Our target was a YDG/SRA domain-containing protein from Sphingobacteriaceae, possibly a single domain of it: MTKPIIFGEIKGIPEGYQFEDRRIMMKDSFRRNWAGGIDGTGKTGVAAIVLLGGYADDEDLGDTIIYTGAGGNEGDSKKQTKDQDWNNRGNAGLLKSMDEGLPVRVIRGAKHKTPFSPKQGYKYAGLYSVIDAWQEVGKSGFKICRYKLEYTGINPHRKTTEEIELDYSTKEKKEPKASF

Our starting point was a 71-residue minibinder: DRELERRRRYLLEVLNRAYSRGIPHEEIRAVLDPARYRALIKNGTPEELQEYDKGLRELLRRHGVEFEPLR

This is the structural model for those sequences.
């Protein structure tokens, strides 16, 4: 009994909403399953992705994200051990979302270390659109699928990237200098 | 190129509003032809982009959804 995939914002889960763990994200169809970072297939399109810190090639600039597709990331090292391909269910799904203009809910996990990430748990970053996709050789020497996502949500209260980075810089100064 | 980027972004924002307000996927597809969507976003003229954004805004209006027009 599989709940239908829902695109766009989910009622009661506004941008900035924080989840303690990934099981709570499955509630109310925000994500239909947690089995990976990508919720969707080539048949349905992708409605949500999670930045989990598992791919060394991910680049997160806040409102612009270069997201690494699924596959080939074996073990706990973030190292690719084989090429990714477009036929992986999630990778094909991201192409469908790009090709058909389907919005993608983006979630950042705490293990994805950026100024935009929560300190713990998971935080909903809003709606993004997949603007471009390509393959290239990644940091580990294997071909990866890359997706350019841009924030296209409508939140008049959203902080700018500059504001977030300034706040992060201020908080970082509170940390004692580690063993220098 | 700034004008094209502004119109592309606006189109995507209107599209996202439609999905977020629960407008059925099939109604959205009827207004924005998926077969041509990619070419429109990548290679569309300002006039072509404006034509599609007008269609999406009309769809929003039919569903009682307000959205600020592109200035």
């Amino acid at each position: 009994m599989t709940k239908p995939i829902i695109f766009g914002e989910i009622k009661g889960i506004p941008e900035g909403y924080q989840f303690e763990d990934r099981r709570i994200m499955m509630k109310d169809s925000f994500r239909r399953n947690w089995a990976g970072g990508i919720d969707g297939t080539g048949k349905t399109g992708v409605a949500a992705i999670v930045l989990l810190g598992g791919y060394a090639d991910d680049e997160d600039l806040g409102d612009t994200i270069i997201y690494t597709g699924a596959g080939g990331n074996e073990g706990d090292s973030k190292k690719q051990t084989k090429d990714q391909d477009w036929n992986n269910r999630g990778n094909a799904g991201l192409l469908k979302s790009m090709d058909e203009g389907l919005p993608v809910r983006v979630i950042r996990g705490a293990k994805h270390k950026t100024p935009f990430s929560p300190k713990q748990g998971y935080k909903y970053a809003g709606l993004y659109s997949v603007i471009d996709a390509w393959q290239e050789v990644g940091k580990s020497g294997f071909k990866i699928c890359r997706y350019k996502l841009e924030y296209t949500g409508i939140n008049p209260h959203r902080k700018t990237t500059e504001e977030i980075e300034l706040d992060y810089s201020t908080k970082e100064k509170k940390e004692p200098k580690a063993s220098f | 190129d700034r004008e094209l980027e502004r119109r592309r972004r606006y189109l995507l924002e209107v599209l996202n509003r439609a999905y977020s307000r629960g407008i059925p996927h099939e109604e959205i597809r009827a207004v924005l032809d998926p077969a041509r969507y990619r070419a429109l976003i990548k290679n569309g003229t300002p006039e072509e982009l404006q034509e599609y954004d007008k269609g999406l805004r009309e769809l929003l209006r039919r569903h009682g959804v307000e959205f600020e027009p592109l200035r």

The site on the target comprised a helical stretch, Met98 to Glu100; strand residues Leu127, Ser129, Ile131, Glu150 and Tyr151; and loops spanning Phe7 to Glu9, Gly101 to Pro103 and Thr152 to Ile154. The binder faced it mainly with helices 1 and 3. Every structure and outcome here was computed, not measured. Each mutant was built from, and compared with, the best design so far, which I'll call the reference.

We began with R9N+R38H. The binder's Arg9, on helix 1, hydrogen-bonded to the backbone of target Tyr151, while its Arg38, on helix 3, formed a salt bridge with target Asp99. The pair was predicted to make a far looser binder than the reference. No reliable complex emerged, so lost polar contacts were only a plausible cause, and neither mutation could be blamed alone.

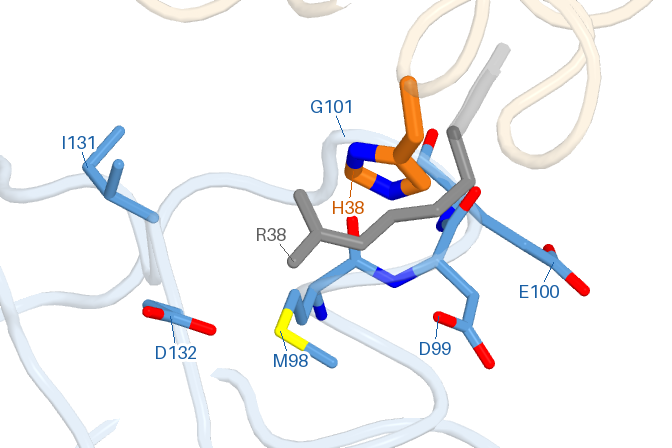
R38H, overlaid on the earlier pose near target Asp99, with the old side chain gray, the new one orange and target residues blue. Throughout, dashed lines are the polar contacts of just the one model drawn; a bond that most other predictions lack is treated as absent in the text.

R9M changed only binder Arg9, the partner of the target's Tyr151 backbone. Predicted binding remained comparable, and the reference stayed. Methionine lay against target Glu150 and Thr152, so packing may have made up for the missing hydrogen bond.

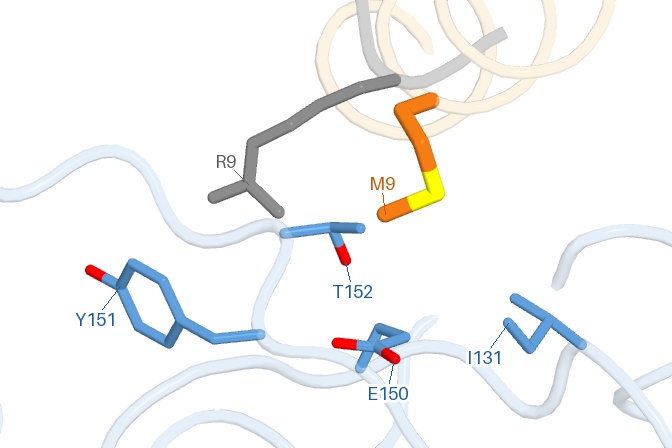
R9M beside target Ile131, Glu150, Tyr151 and Thr152.

F67M altered a binder loop, where phenylalanine just grazed target Ile154. Computed binding came out stronger, and this mutant became the reference. Methionine made no lasting contact with the target, so the contacts didn't explain the gain.

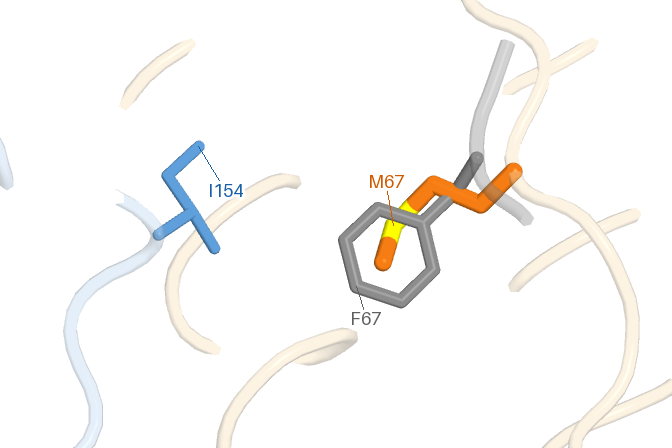
F67M with target Ile154.

R38E reversed the charge of binder Arg38, which rested on target Met98 and Asp99 and paired with the latter's carboxylate. As I read the prediction, it was a large loss for binding. The binder could no longer be placed with confidence, probably because an attraction to Asp99 had become a repulsion.

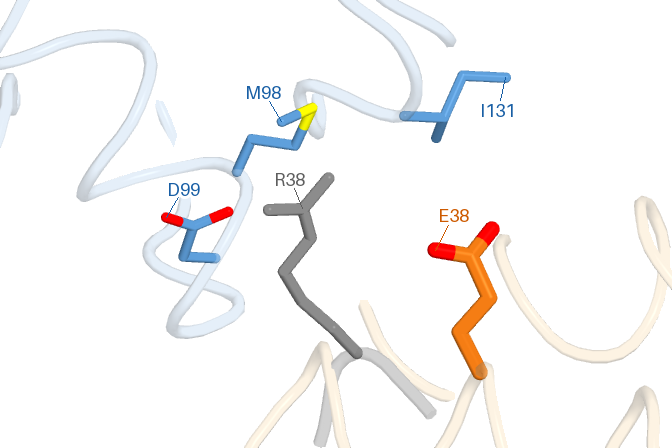
R38E, overlaid on the earlier pose near target Met98, Asp99 and Ile131.

Y19A+R38K replaced that same arginine along with binder Tyr19, whose ring reached from helix 1 to target Phe7, Leu102 and Pro103. The modelled result was a far looser binder, with no dependable pose. Lysine kept the charge, so I suspected the loss of the ring from that hydrophobic patch, though lysine may also have been a poor substitute for arginine.

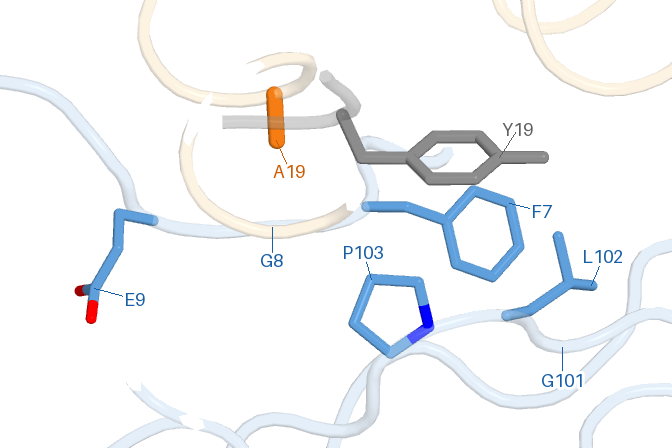
Y19A, overlaid on the earlier pose near target Phe7, Leu102 and Pro103.

Next came N16A+R36T. Binder Asn16, on helix 1, touched target Pro103 and Leu127 and hydrogen-bonded to Thr152; binder Arg36, on helix 3, had no regular partner. Predicted binding improved, and both mutations were carried forward. Ala16 settled against target Thr152 and Ile154, whose backbones gained hydrogen bonds with binder Glu13 and Arg17, respectively. Perhaps the smaller side chain let the helix fit this loop better, although R36T could have contributed.

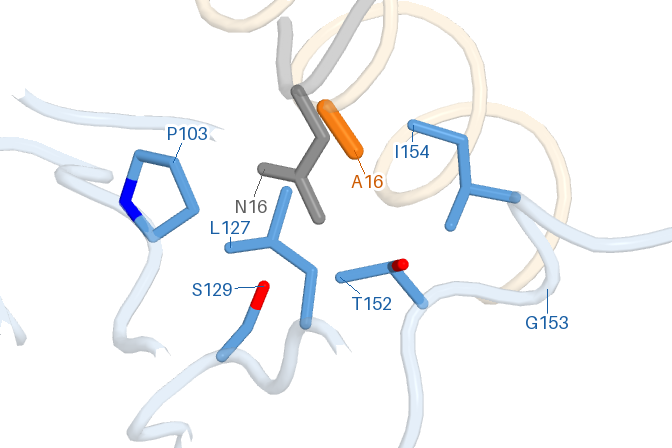
N16A among target Pro103, Leu127, Thr152 and Ile154.

In E13R+Y19L+Y37H, the outgoing binder residues were Glu13, against target Thr152 and Gly153; Tyr19, on the hydrophobic patch; and Tyr37 of helix 3, against target Glu100 and Gly101. Computed binding came out far weaker than for the reference. There was no trustworthy pose to inspect. Losing both tyrosines may have removed too much packing, but the charge reversal was another candidate.

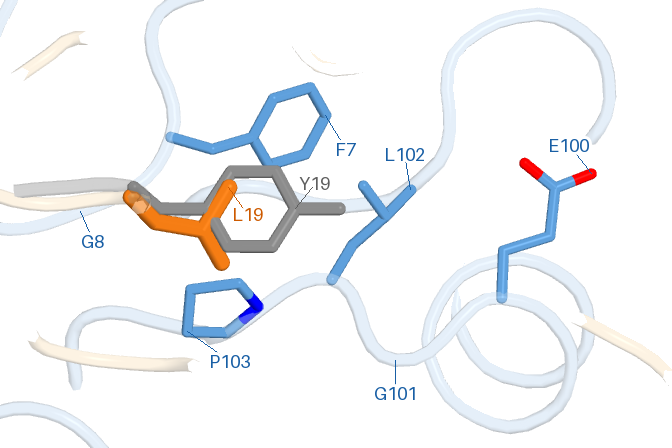
Y19L, overlaid on the earlier pose near target Phe7, Leu102 and Pro103.

R8K+E13Q changed binder Arg8, which had no stable target contact, and Glu13, whose backbone bonded to that of target Thr152. To me, the prediction was a non-event for binding, and neither mutation was kept. Gln13 leaned on Thr152, and binder Leu12 and Leu15 reached target Gly101, but some contacts with target Ile154 disappeared. The gains and losses may have cancelled.

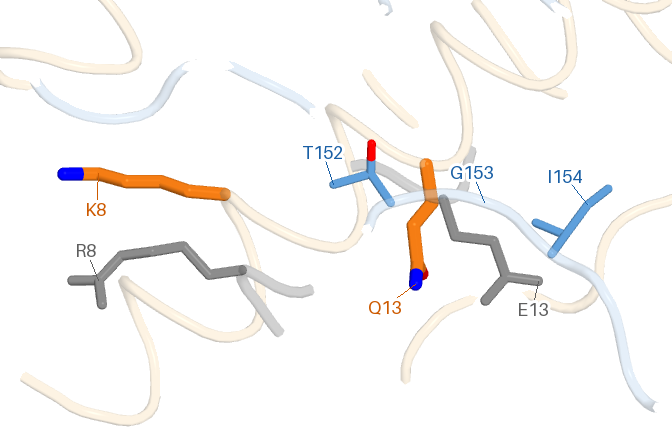
R8K+E13Q with target Thr152, Gly153 and Ile154.

E13N+R17K+Y37M revisited binder Glu13 and Tyr37, beside target Gly153 and Glu100 respectively, and included Arg17, which held target Ile154 through packing and a backbone hydrogen bond. Together they were expected to make a much looser binder. Asn13 bonded to the target's Thr152 backbone, but Lys17 lost its hold and Met37 only brushed the surface. Either loss could have mattered.

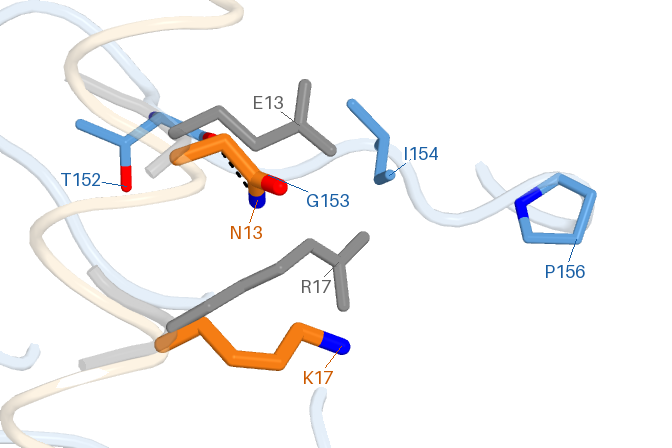
E13N+R17K along target Thr152, Gly153, Ile154 and Pro156.

S20K replaced the binder's helix 1 serine that hydrogen-bonded to the backbone of target Glu9. Modelled binding deteriorated sharply. Lysine did form salt bridges with target Glu9 and Glu15, but the serine's bond vanished, as did the one between binder Glu13 and target Thr152. I inferred that accommodating the long side chain cost more than the charge pairs returned.

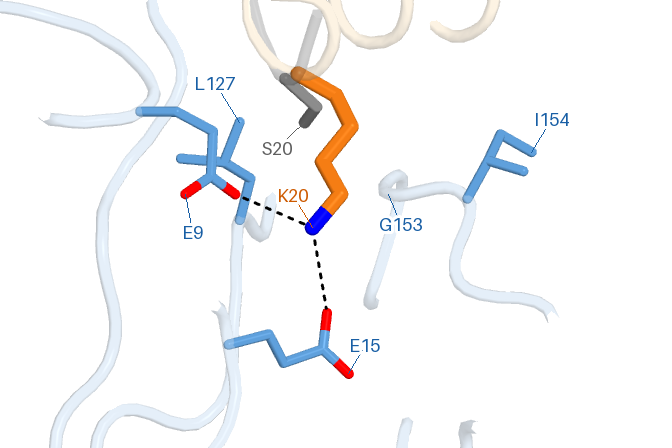
S20K near target Glu9, Glu15 and Leu127, with the old binder overlaid on the new pose.

R17H+S20P changed the binder's partners for the backbones of target Ile154 and Glu9. Predicted binding came out weaker than for the reference. His17 had no persistent contact, and Pro20 met target Leu127, Gly153 and Ile154 in a shifted pose. Proline cannot donate a hydrogen bond and tends to disturb helices, which might explain the shift.

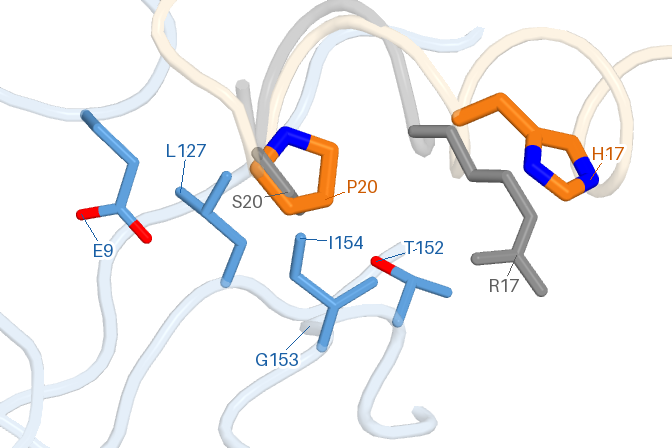
R17H+S20P near target Glu9, Leu127 and Ile154, with the old binder overlaid on the new pose.

R17Q+Y19S+R38F involved binder residues that touched, in turn, the target's Ile154, its hydrophobic patch, and its Met98, Asp99 and Ile131. The way I saw it, this was a large predicted loss for binding. No convincing complex formed, as with earlier mutants at Tyr19 or Arg38, though the individual effects couldn't be separated.

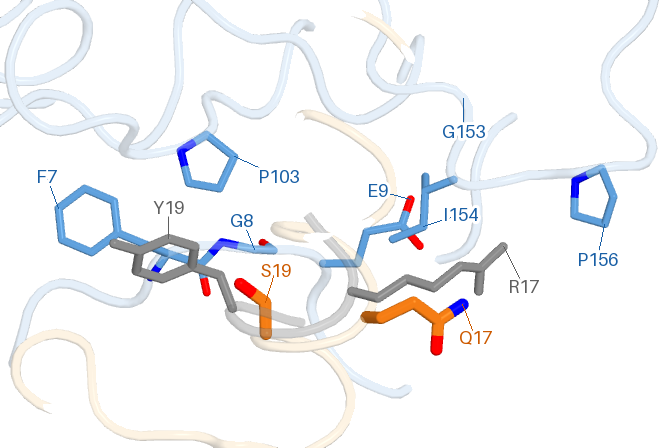
R17Q+Y19S, overlaid on the earlier pose near target Phe7, Pro103 and Ile154.

S20T added a methyl group to binder Ser20, the partner of target Glu9. In the prediction, the binder was neither tighter nor looser, so serine stayed. Threonine kept the backbone hydrogen bond and touched target Glu9 and Ile154, suggesting that a small hydroxyl-bearing residue suited this spot.

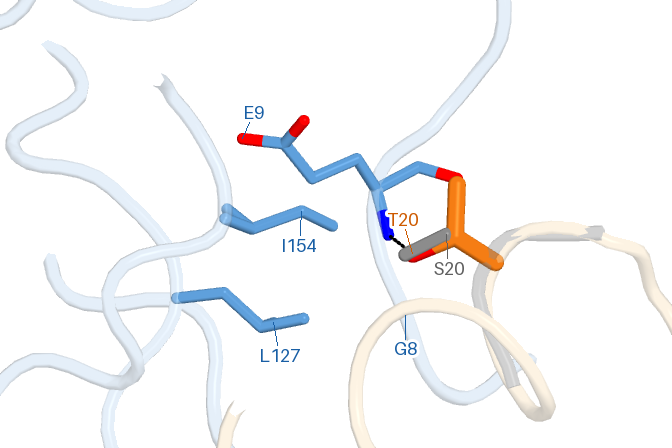
S20T among target Gly8, Glu9, Leu127 and Ile154.

R9K+L12R+E13Q ran along the binder's helix 1. Arg9 engaged target Glu150 and Tyr151, Leu12 rested on target Ser129, and Glu13 met target Thr152 and Gly153. Computed binding improved, making this the reference. Lys9 lay against Glu150, Arg12 spanned target Ser129 and Ile131, and Gln13 hydrogen-bonded to the backbones of Thr152 and Gly153. An amide can donate bonds that a carboxylate cannot, but E13Q had made no difference alongside R8K, so the gain probably involved its neighbours.

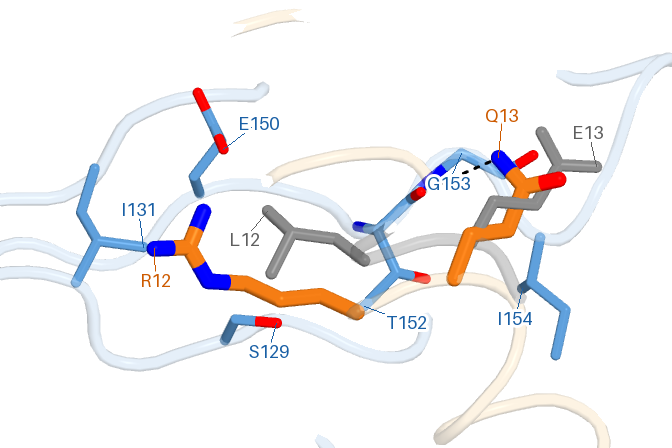
L12R+E13Q facing target Ser129, Ile131, Thr152 and Gly153.

R12V+Q13S+R38N shortened the binder side chains that reached target Ser129 and Ile131, the Thr152 loop, and Asp99. Modelled binding came out weaker than for the reference. Val12 touched Thr152, but Ser13 and Asn38 only skimmed their partners, and the salt bridge was gone. Reach and charge may both have been lacking.

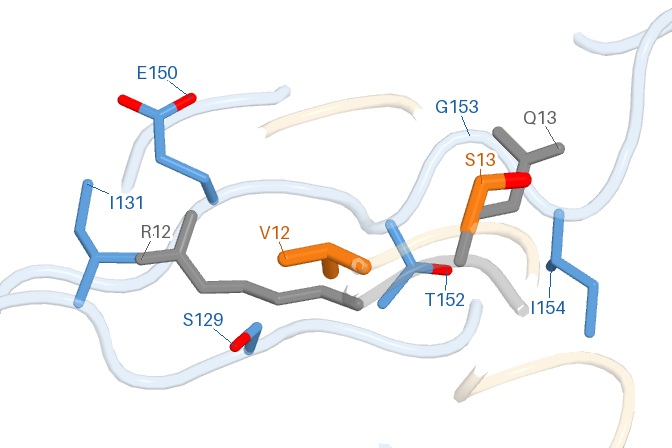
R12V+Q13S with target Ser129, Ile131 and Thr152.

R12M+Q13F put hydrophobic residues in place of binder Arg12, on target Ser129 and Ile131, and binder Gln13, on the Thr152 loop. I read this as a large computed loss for binding. Met12 kept the same partners, whereas Phe13 touched the loop without hydrogen bonds and binder Arg17 lost target Ile154. That pointed toward the phenylalanine, without isolating it.

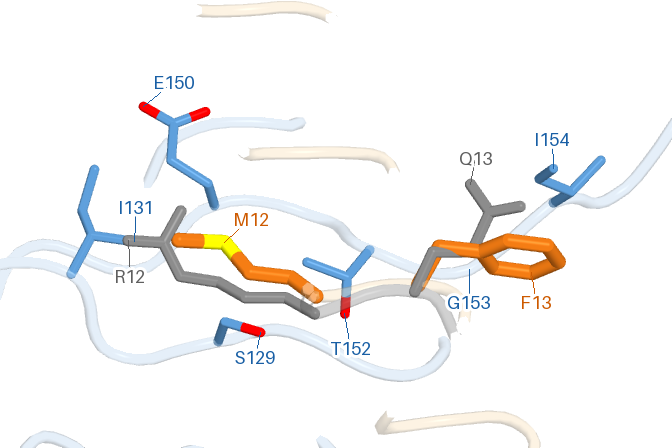
R12M+Q13F with target Ser129, Ile131, Gly153 and Ile154.

R29I took us to the binder's helix 2, where arginine hydrogen-bonded to the backbone of target Glu100. It left the binder neither tighter nor looser in the prediction and wasn't kept. Isoleucine found no consistent partner, so that bond appeared dispensable.

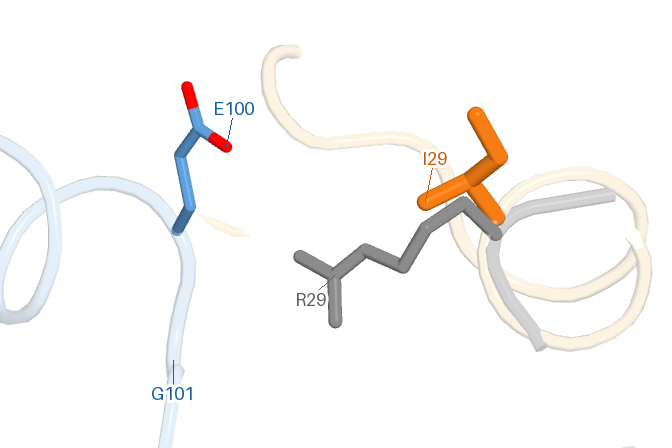
R29I near target Glu100 and Gly101.

K9T+A16V changed binder Lys9, against target Glu150, and binder Ala16, against target Pro103 and Thr152. Predicted binding deteriorated greatly. Thr9 fell out of contact, and although Val16 added target Leu127, binder Gln13 lost its bond to Thr152. Branched valine may have crowded the loop, but K9T could have shared the blame.

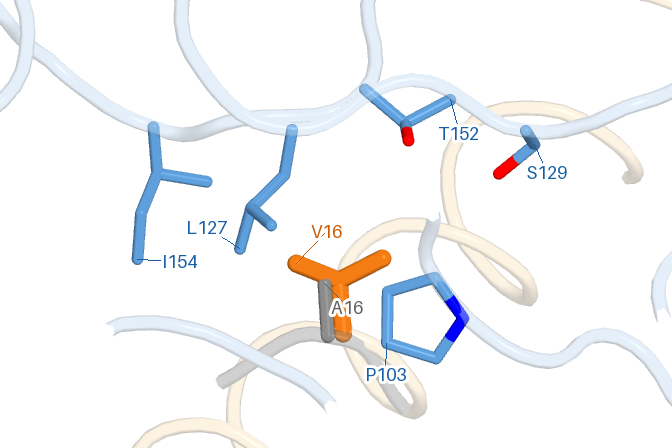
A16V among target Pro103, Leu127 and Thr152.

The best design overall carried R9K+L12R+E13Q+N16A+R36T+F67M and was predicted to bind far better than the start, through a confidently modelled interface: DRELERRRKYLRQVLARAYSRGIPHEEIRAVLDPATYRALIKNGTPEELQEYDKGLRELLRRHGVEMEPLR

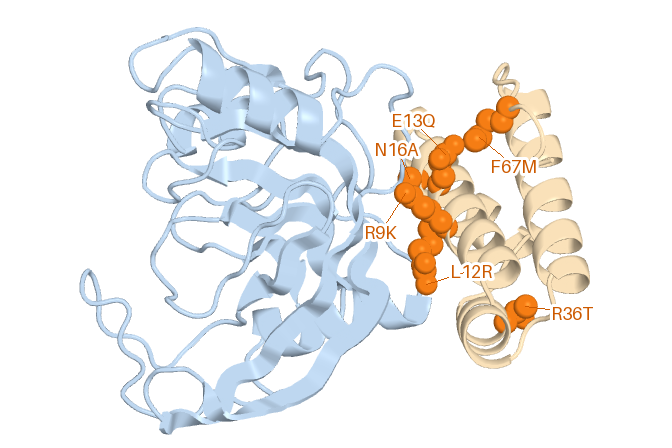
The final complex, with the target pale blue, the binder pale orange and side chains that differ from the start as orange spheres.

So what did this target want? The predictions favored arginine at binder position 38, opposite target Asp99. They also favored tyrosine at binder position 19, over target Phe7, Leu102 and Pro103, and at 37, over target Asp99 to Gly101, although both tyrosines were only ever changed alongside other residues.

Along the target's Thr152 loop, they favored the binder's combination of a hydrogen-bonding Gln13, a small Ala16 and a long Arg17, with Lys9 and Arg12 reaching the adjacent strands. Binder position 20 suited serine or threonine, bonded to the backbone of target Glu9. Positions 9 and 29 each tolerated a hydrophobic replacement.

The clearest things to avoid in the binder were glutamate at 38 and lysine at 20. Less certainly, the predictions argued against phenylalanine at 13, valine at 16, proline at 20, and giving up Arg17 or either interface tyrosine.